The target was a PocR ligand-binding domain-containing protein from Megasphaera sp.

Target sequence: MPMTITLSKEDRVKKMVRSIMQDYTNATSIACIFADIQGKERSSKYNFTKFCHFMRSIPEFRSKCYQCDLCGGLETFKNRSCCPYRCHAGLVDFSIPVVCENQLHGFIVSGQMISDDMRIPNLQAQTPW

Starting minibinder: MSERTLELLKADLEEMPEAAEFLKENGFESSSEFVEELKKNGDKELLARFFKAMQKSENYILVLIRYMELFNEYYQEKLEEEEEE

Co-folded model of the target and the binder:
């Protein structure tokens, strides 16, 4: 049998996403996580910095991280173009939507990078959507 | 892998002196040759050396984005193949 009857489509998508993140983080060492369509964490944290581990341990800051990830992911999805953005703490992230069979399953969010490139916008000014 | 994403990556690399230097040092004549060899071999060590070479580029984040897009497409194709069986 090519597939077990216990694996849902959602579980197969999650396994796929884990493979993507493992290959990406092994090659780049850049932080990465899968977020659902509400911006909440749906995977282990890959290569997270100590700063971002700390931020996510505090409920108020964690909520801001989730908002930024959701807004960044939705912006990429809406524009069909991925551009980096700054989270509420000033770190640079980007977000890639995971769309399978015309269904948005969530976002692979990567970054936690320090950059002084003034062209990278703060996401809060673009979140009314 | 999407041909559109590959063309975008090839075009981005052609604008990066760090990429040109990497390709020359590793015996590639073009960005097209590099991308085809990377896909064909699945060579993780070559890929890691590439990203290390790109870290100083002002376009490093763009290369990260393109690579993530390529892997997303690669694994989506593999998932679709499994479902066709």
């Amino acid at each position: 049998m090519p597939m077990t009857i216990t694996l849902s489509k959602e579980d197969r998508v999650k396994k796929m996403v884990r493979s993507i993140m493992q290959d990406y983080t092994n090659a780049t060492s850049i932080a990465c996580i899968f977020a659902d369509i509400q911006g909440k964490e749906r995977s282990s944290k890959y290569n997270f910095t100590k700063f971002c581990h700390f931020m996510r341990s505090i409920p108020e800051f964690r909520s801001k991280c989730y908002q930024c990830d959701l807004c960044g992911g939705l912006e990429t999805f809406k524009n069909r173009s991925c551009c980096p953005y700054r989270c509420h703490a000033g770190l640079v992230d980007f977000s890639i939507p995971v769309v399978c069979e015309n269904q948005l399953h969530g976002f692979i969010v990567s970054g936690q990078m320090i950059s002084d490139d003034m062209r990278i916008p703060n996401l809060q000014a673009q979140t009314p959507w | 892998m999407s041909e559109r994403t590959l063309e975008l990556l090839k075009a981005d690399l052609e604008e990066m002196p760090e990429a040109a230097e990497f390709l020359k040092e590793n015996g590639f004549e073009s960005s097209s040759e590099f991308v085809e060899e990377l896909k064909k071999n699945g060579d993780k060590e070559l890929l890691a050396r590439f990203f290390k070479a790109m870290q100083k580029s002002e376009n490093y984040i763009l290369v990260l984005i393109r690579y993530m897009e390529l892997f997303n497409e690669y694994y989506q194709e593999k998932l679709e193949e499994e479902e066709e069986e």

All structures and binding effects here are model predictions, so experiments might tell a different story.

The first design made two substitutions in the binder, Glu69Gln and Glu85Gln. Glu69, on the fifth helix, rested against the target's Ile96, while Glu85, at the tail, had no lasting partner. The pair ranked better and became the template, the design on which further changes were built. Gln69 only grazed the target's Cys82 and Ile96, and binder Phe71 gained contact with target Tyr24. Removing a charge beside a nonpolar surface may have helped, though neither substitution was tested alone.

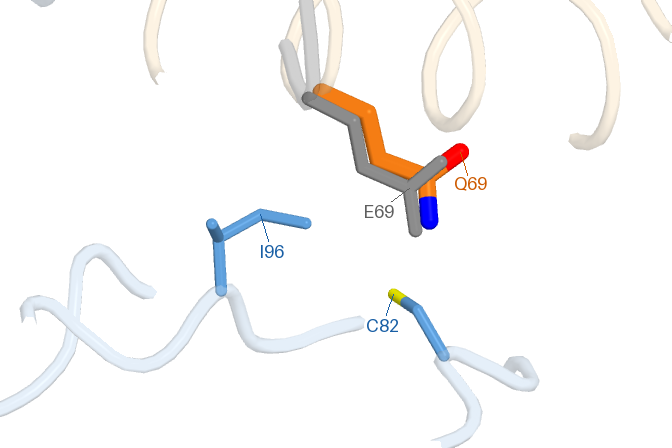
Glu69Gln near target Cys82 and Ile96, with the old side chain gray, the new one orange and target residues blue. In every panel, a dashed line is a polar contact in that particular model; the description keeps to bonds found in a majority of the models.

Next came Phe51Leu and Leu64Phe. Phe51, on the fourth helix, covered the target's Ala27 and Thr28, and Leu64, on the fifth, sat among its Tyr24, Thr28, Ile30, Phe94 and Met113. The result was a large predicted loss. This binder could not be placed on the target with confidence, so there were no reliable new contacts to explain why.

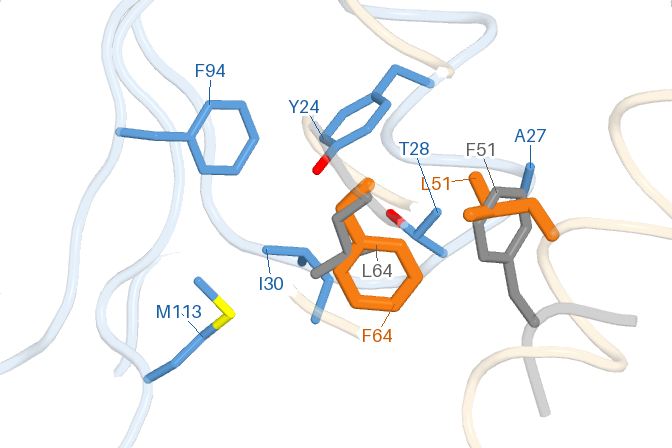
Leu64Phe and Phe51Leu with target Tyr24, Ala27, Thr28, Ile30, Phe94 and Met113.

The third design paired Leu64Phe, in that same cluster, with Glu83Asp. Glu83, late in the fifth helix, formed a salt bridge with the target's Arg12 and lay near its like-charged Glu101. This design ranked far worse. Asp83 bridged to both Lys9 and Arg12 of the target, but Phe64 no longer touched target Tyr24 or Met113. With both Phe64 designs faring badly, a rigid ring probably fitted this site less well than leucine.

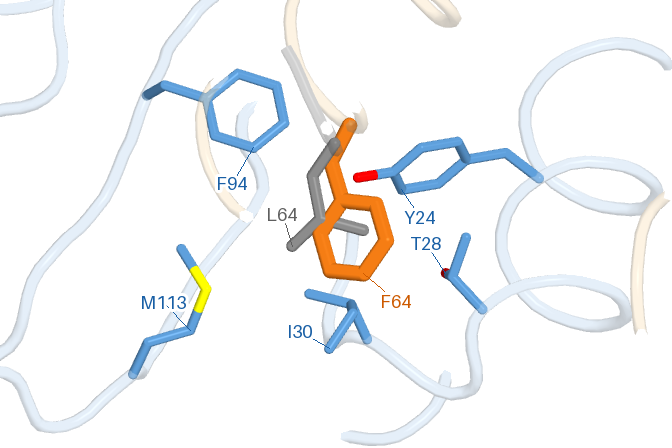
Leu64Phe among target Tyr24, Thr28, Ile30, Phe94 and Met113.

Met68Leu and Phe71Leu changed the middle of the fifth helix. Met68 lay against the target's Tyr24, Phe94, Ile96 and Ile108, and Phe71 against its Asp23 and Tyr24. The predicted gain was large, and this became the template. Both leucines kept their predecessors' partners, while binder Tyr67 gained contact with target Tyr24, Ala27 and Thr28, and binder Leu64 let go of that Tyr24. The more compact side chains may have let the helix settle more comfortably, but their contributions could not be separated.

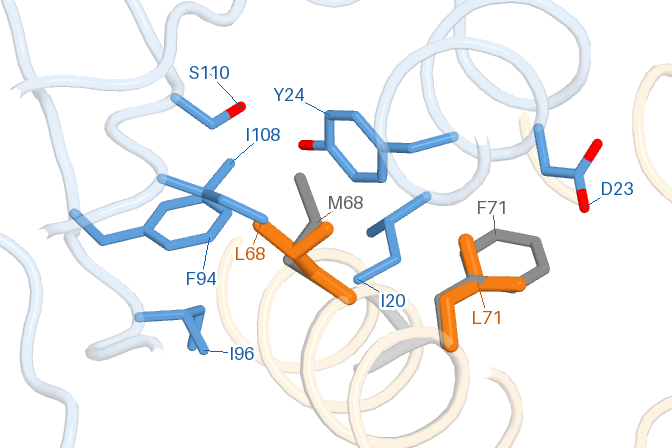
Met68Leu and Phe71Leu with target Asp23, Tyr24, Phe94, Ile96 and Ile108.

Two tyrosines on that helix were then replaced, through Tyr67Asn and Tyr75His. Tyr67 held the contacts just described, and Tyr75 spanned the target's Met16, Ser19, Ile20 and Asp23, hydrogen bonding to the last. The predicted effect was negative. Asn67 merely brushed its old partners, and His75 kept the hydrogen bond but lost target Met16. Smaller, more polar side chains likely covered less of the target's nonpolar surface.

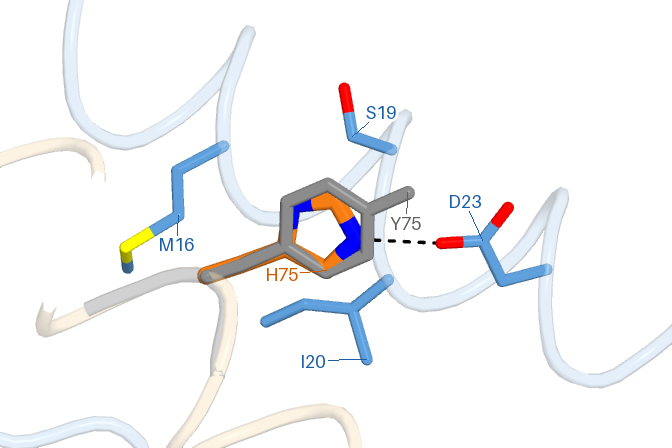
Tyr75His beside target Met16, Ser19, Ile20 and Asp23.

The sixth design combined Gly42Pro, in a loop with no stable target contact, with Leu71Phe, where leucine touched the target's Asp23 and Tyr24. It ranked far worse than the template. Phe71 reached the same two residues, but binder Tyr67 lost target Thr28, and binder Asn41 lost a hydrogen bond to target Asp23. The ring may have unsettled the helix, the proline may have distorted the loop, or both.

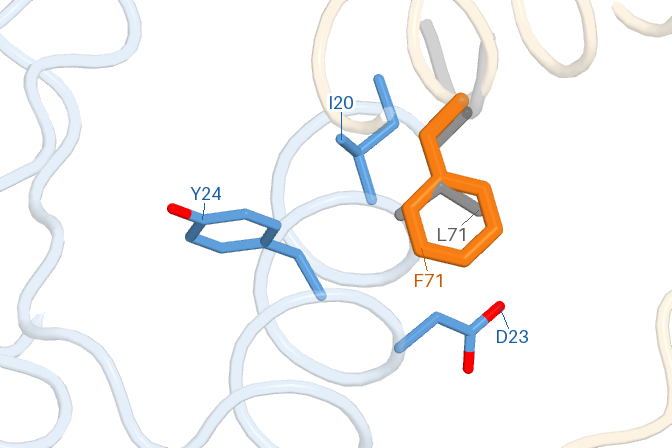
Leu71Phe beside target Ile20, Asp23 and Tyr24.

Phe51Lys and Leu68Val altered two hydrophobic contacts: Phe51 on the target's Ala27 and Thr28, and Leu68 among its Tyr24, Phe94, Ile96 and Ile108. Together they were expected to hurt greatly. Lys51 traded the ring's packing for a hydrogen bond to the backbone of target Ala27, and the shorter Val68 fell short of target Ile108. Binder Asn41 and Lys44 also lost their links to target Asp23. Reduced hydrophobic burial at either site was a plausible cause.

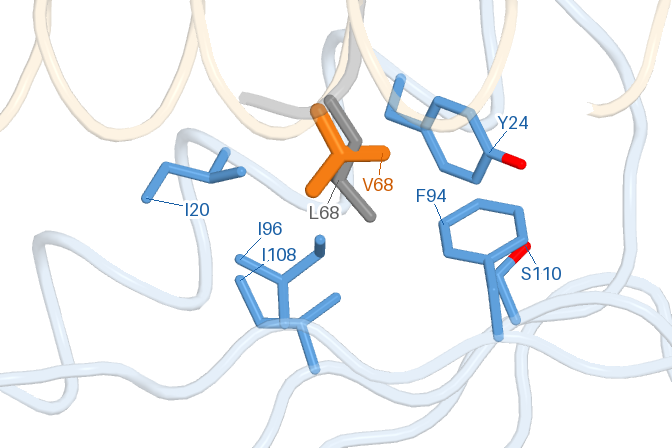
Leu68Val among target Tyr24, Phe94, Ile96 and Ile108.

The eighth design carried Leu71Tyr and Glu83Leu. In the template, Leu71 touched the target's Asp23 and Tyr24, and Glu83 paired with its Arg12, close to its Glu101. This was a predicted loss. Tyr71 kept only target Asp23, and Leu83 leaned on target Glu101 with no salt bridge. Any relief from charge repulsion apparently did not repay the lost ion pair, the bulkier residue at 71, or both.

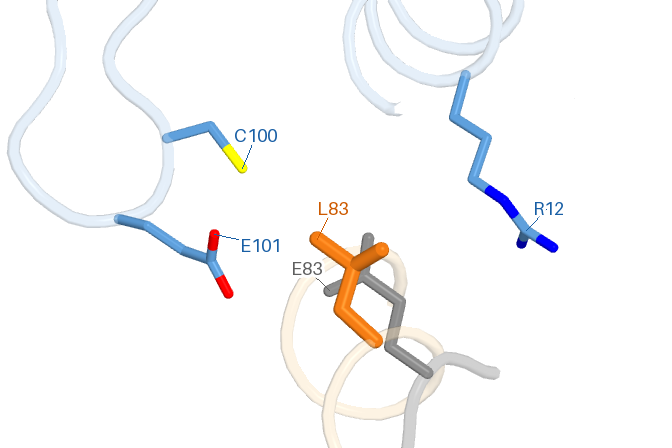
Glu83Leu near target Arg12, Cys100 and Glu101.

The same two residues, starting from the same contacts, were next changed by Leu71Tyr and Glu83Gln. Here the predicted effect was strongly negative. Tyr71 touched target Asp23 and Tyr24, and Gln83 hydrogen bonded to target Glu101, but the bridge to target Arg12 was gone, as were the links from binder Asn41 and Lys44 to target Asp23. Suspicion again fell on a ring at 71, although both tyrosine designs also removed the charge at 83.

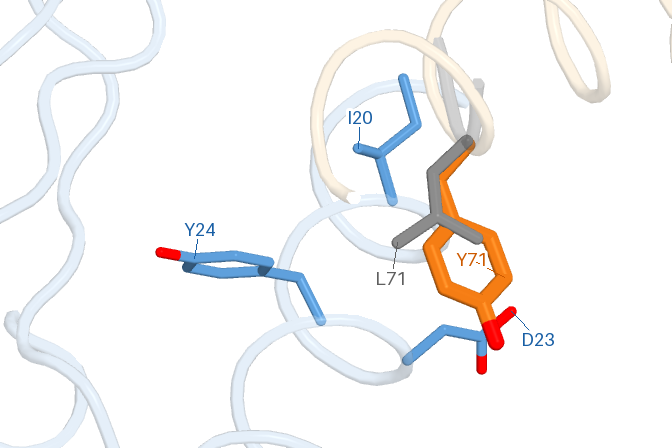
Leu71Tyr beside target Ile20, Asp23 and Tyr24.

Then came Asn41His and Leu71Met. The loop residue Asn41 hydrogen bonded to the target's Asp23, which Leu71 touched along with target Tyr24. The ranking hardly moved, and the template stayed. His41 preserved the hydrogen bond, Met71 only skimmed target Ile20 and Asp23, and binder Leu47 gained contact with target Ala27. A flexible chain at 71 seemed easier to accommodate than a ring.

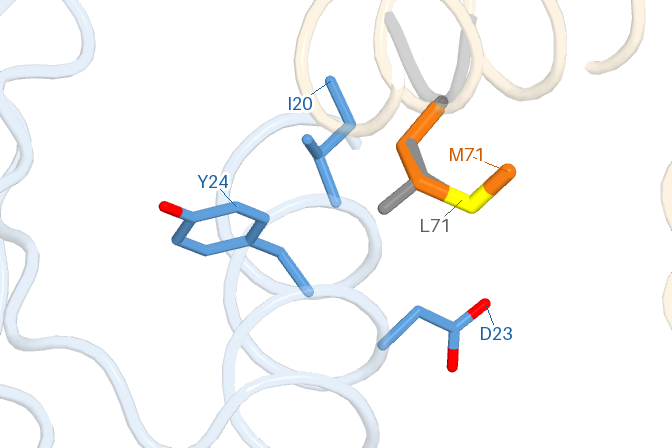
Leu71Met beside target Ile20, Asp23 and Tyr24.

Ile65Gly and Leu79Ala shortened two residues of the fifth helix. Ile65 rested on the target's Cys82 and Phe94, and Leu79 on its Arg12 and Met16. The predicted effect was about neutral, and neither was kept. Gly65 made only faint contacts and Ala79 none that lasted. New contacts may have compensated: binder Ile61 and Leu62 met target Val92 and Pro84, respectively, and binder Arg4 hydrogen bonded to the backbone of target Asn79.

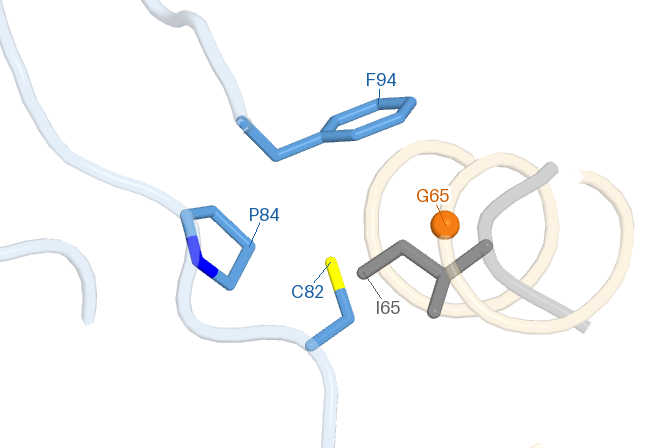
Ile65Gly near target Cys82, Pro84 and Phe94.

The twelfth design introduced Gly42Asn and Ala48Lys. Gly42, in the loop, had no regular partner, and Ala48, on the fourth helix, lightly touched the target's Asn26 and Ala27. The pair was expected to help and was carried into the template. The contacts did not explain the gain: Asn42 found no partner, Lys48 touched just as lightly, and binder Lys44 lost its salt bridge to target Asp23.

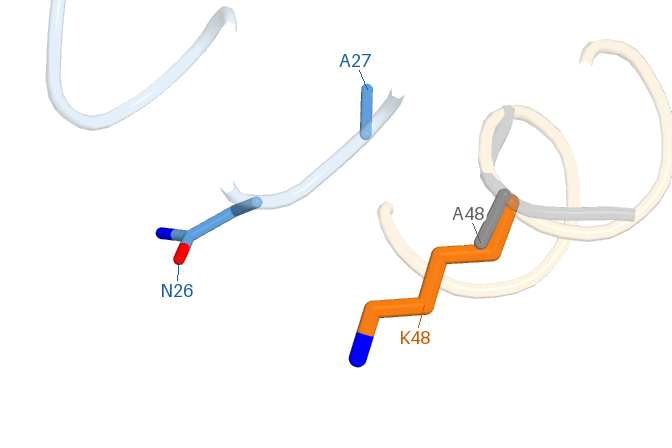
Ala48Lys near target Asn26 and Ala27.

Ile65Glu and Leu71Val followed, replacing the isoleucine on the target's Cys82 and Phe94 and the leucine on its Asp23 and Tyr24. The design ranked worse than the new template. Glu65 kept those partners and added target Ile96, while Val71 switched to target Ile20, and binder Leu68 lost target Phe94. A charge against nonpolar residues could have been costly, as could valine's shorter reach and weaker preference for helices.

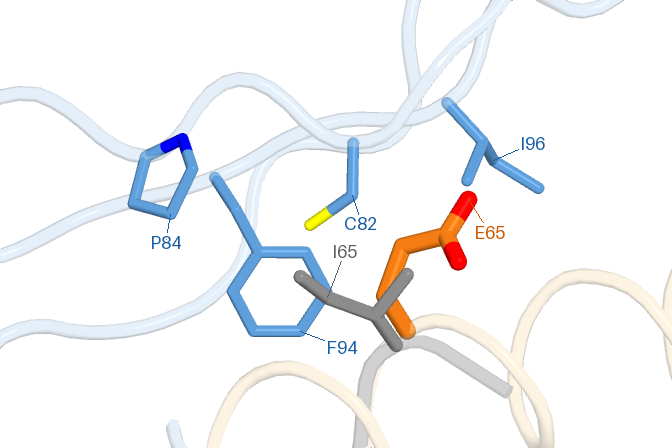
Ile65Glu among target Cys82, Pro84, Phe94 and Ile96.

Another design tried Ile61Leu and Glu80Lys, toward opposite ends of the fifth helix. Ile61 lay on the target's Pro84 and Met113, whereas Glu80 had no persistent contact. Neither a gain nor a loss was predicted, so the template stood. Leu61 added target Val92 and Phe94, and Lys80 stayed free. Binder Lys44 and Glu83 also formed salt bridges with target Asp23 and Lys9, respectively, a reminder that extra contacts need not improve a design.

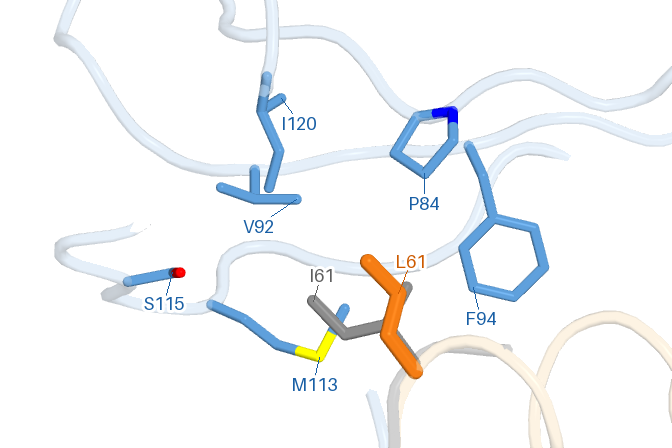
Ile61Leu among target Pro84, Val92, Phe94 and Met113.

Glu80Lys was also paired with Gln76Tyr, one helical turn away. Gln76 touched the target's Met16 and hydrogen bonded to the backbone of its Val99. This design ranked about level with the template and was not adopted. Tyr76 kept target Met16, added target Cys100 and bonded to the backbone of target Glu101 instead, while Lys80 again had no partner. One backbone bond perhaps stood in for the other.

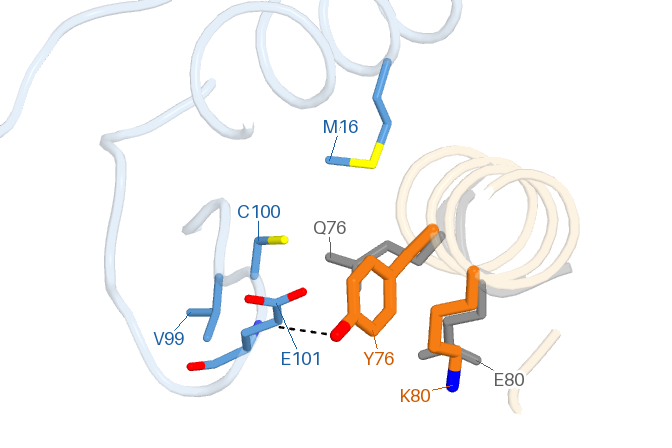
Gln76Tyr and Glu80Lys with target Met16, Val99, Cys100 and Glu101.

The sixteenth design held Gln55Arg and Leu79Met. Gln55, on the fourth helix, lacked a stable contact, and Leu79 lay against the target's Arg12 and Met16. Predicted binding was essentially unchanged, and the template remained. Arg55 found no partner and Met79 kept both of leucine's, suggesting that either nonpolar chain could serve there.

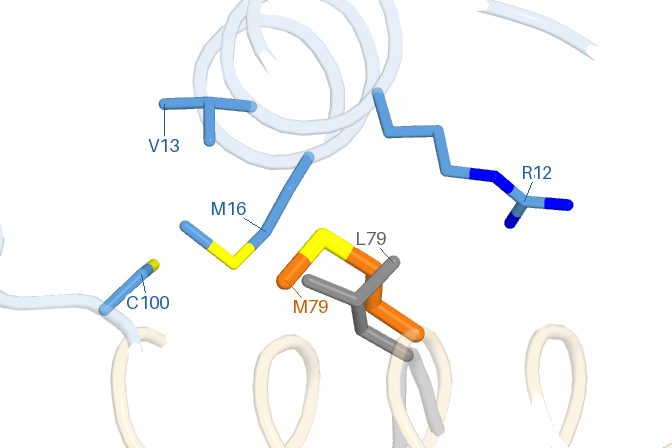
Leu79Met near target Arg12, Val13, Met16 and Cys100.

The best design overall was therefore the twelfth, which ranked far better than the start and had a confidently predicted interface. It carried Gly42Asn, Ala48Lys, Met68Leu, Glu69Gln, Phe71Leu and Glu85Gln.

Final sequence: MSERTLELLKADLEEMPEAAEFLKENGFESSSEFVEELKKNNDKELLKRFFKAMQKSENYILVLIRYLQLLNEYYQEKLEEEEEQ

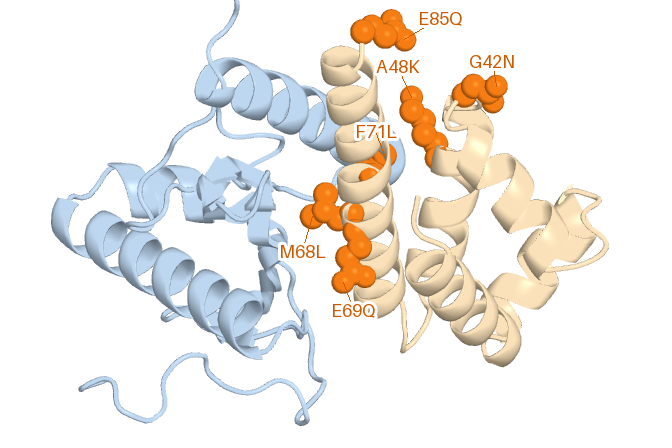
The whole final complex, with the target pale blue, the binder pale orange and side chains that differ from the start as orange spheres.

What did this target want from a binder? Substitutions always came in pairs, so the lessons for single positions are inferences. The predictions favored an interface carried by the binder's fifth helix, with leucines at 64 and 68 on the hydrophobic surface around target Phe94, and leucine, or perhaps methionine, at 71. Around these they favored aromatic side chains: binder Phe51 and Tyr67 over target Ala27 and Thr28, and binder Tyr75 reaching from target Met16 to Asp23. At the edges, the best design had hydrogen-bonding residues at binder positions 41 and 76, a neutral residue at 69 and glutamate at 83, facing target Arg12.

Binder positions 41, 61, 76 and 79 tolerated the changes tried, and 65 accepted even glycine. The predictions argued against rings at 64 or 71, valine at 68 or 71, replacing the aromatics at 51, 67 and 75, and placing a charge at 65. They also cast doubt on proline at 42 and on giving up the glutamate at 83.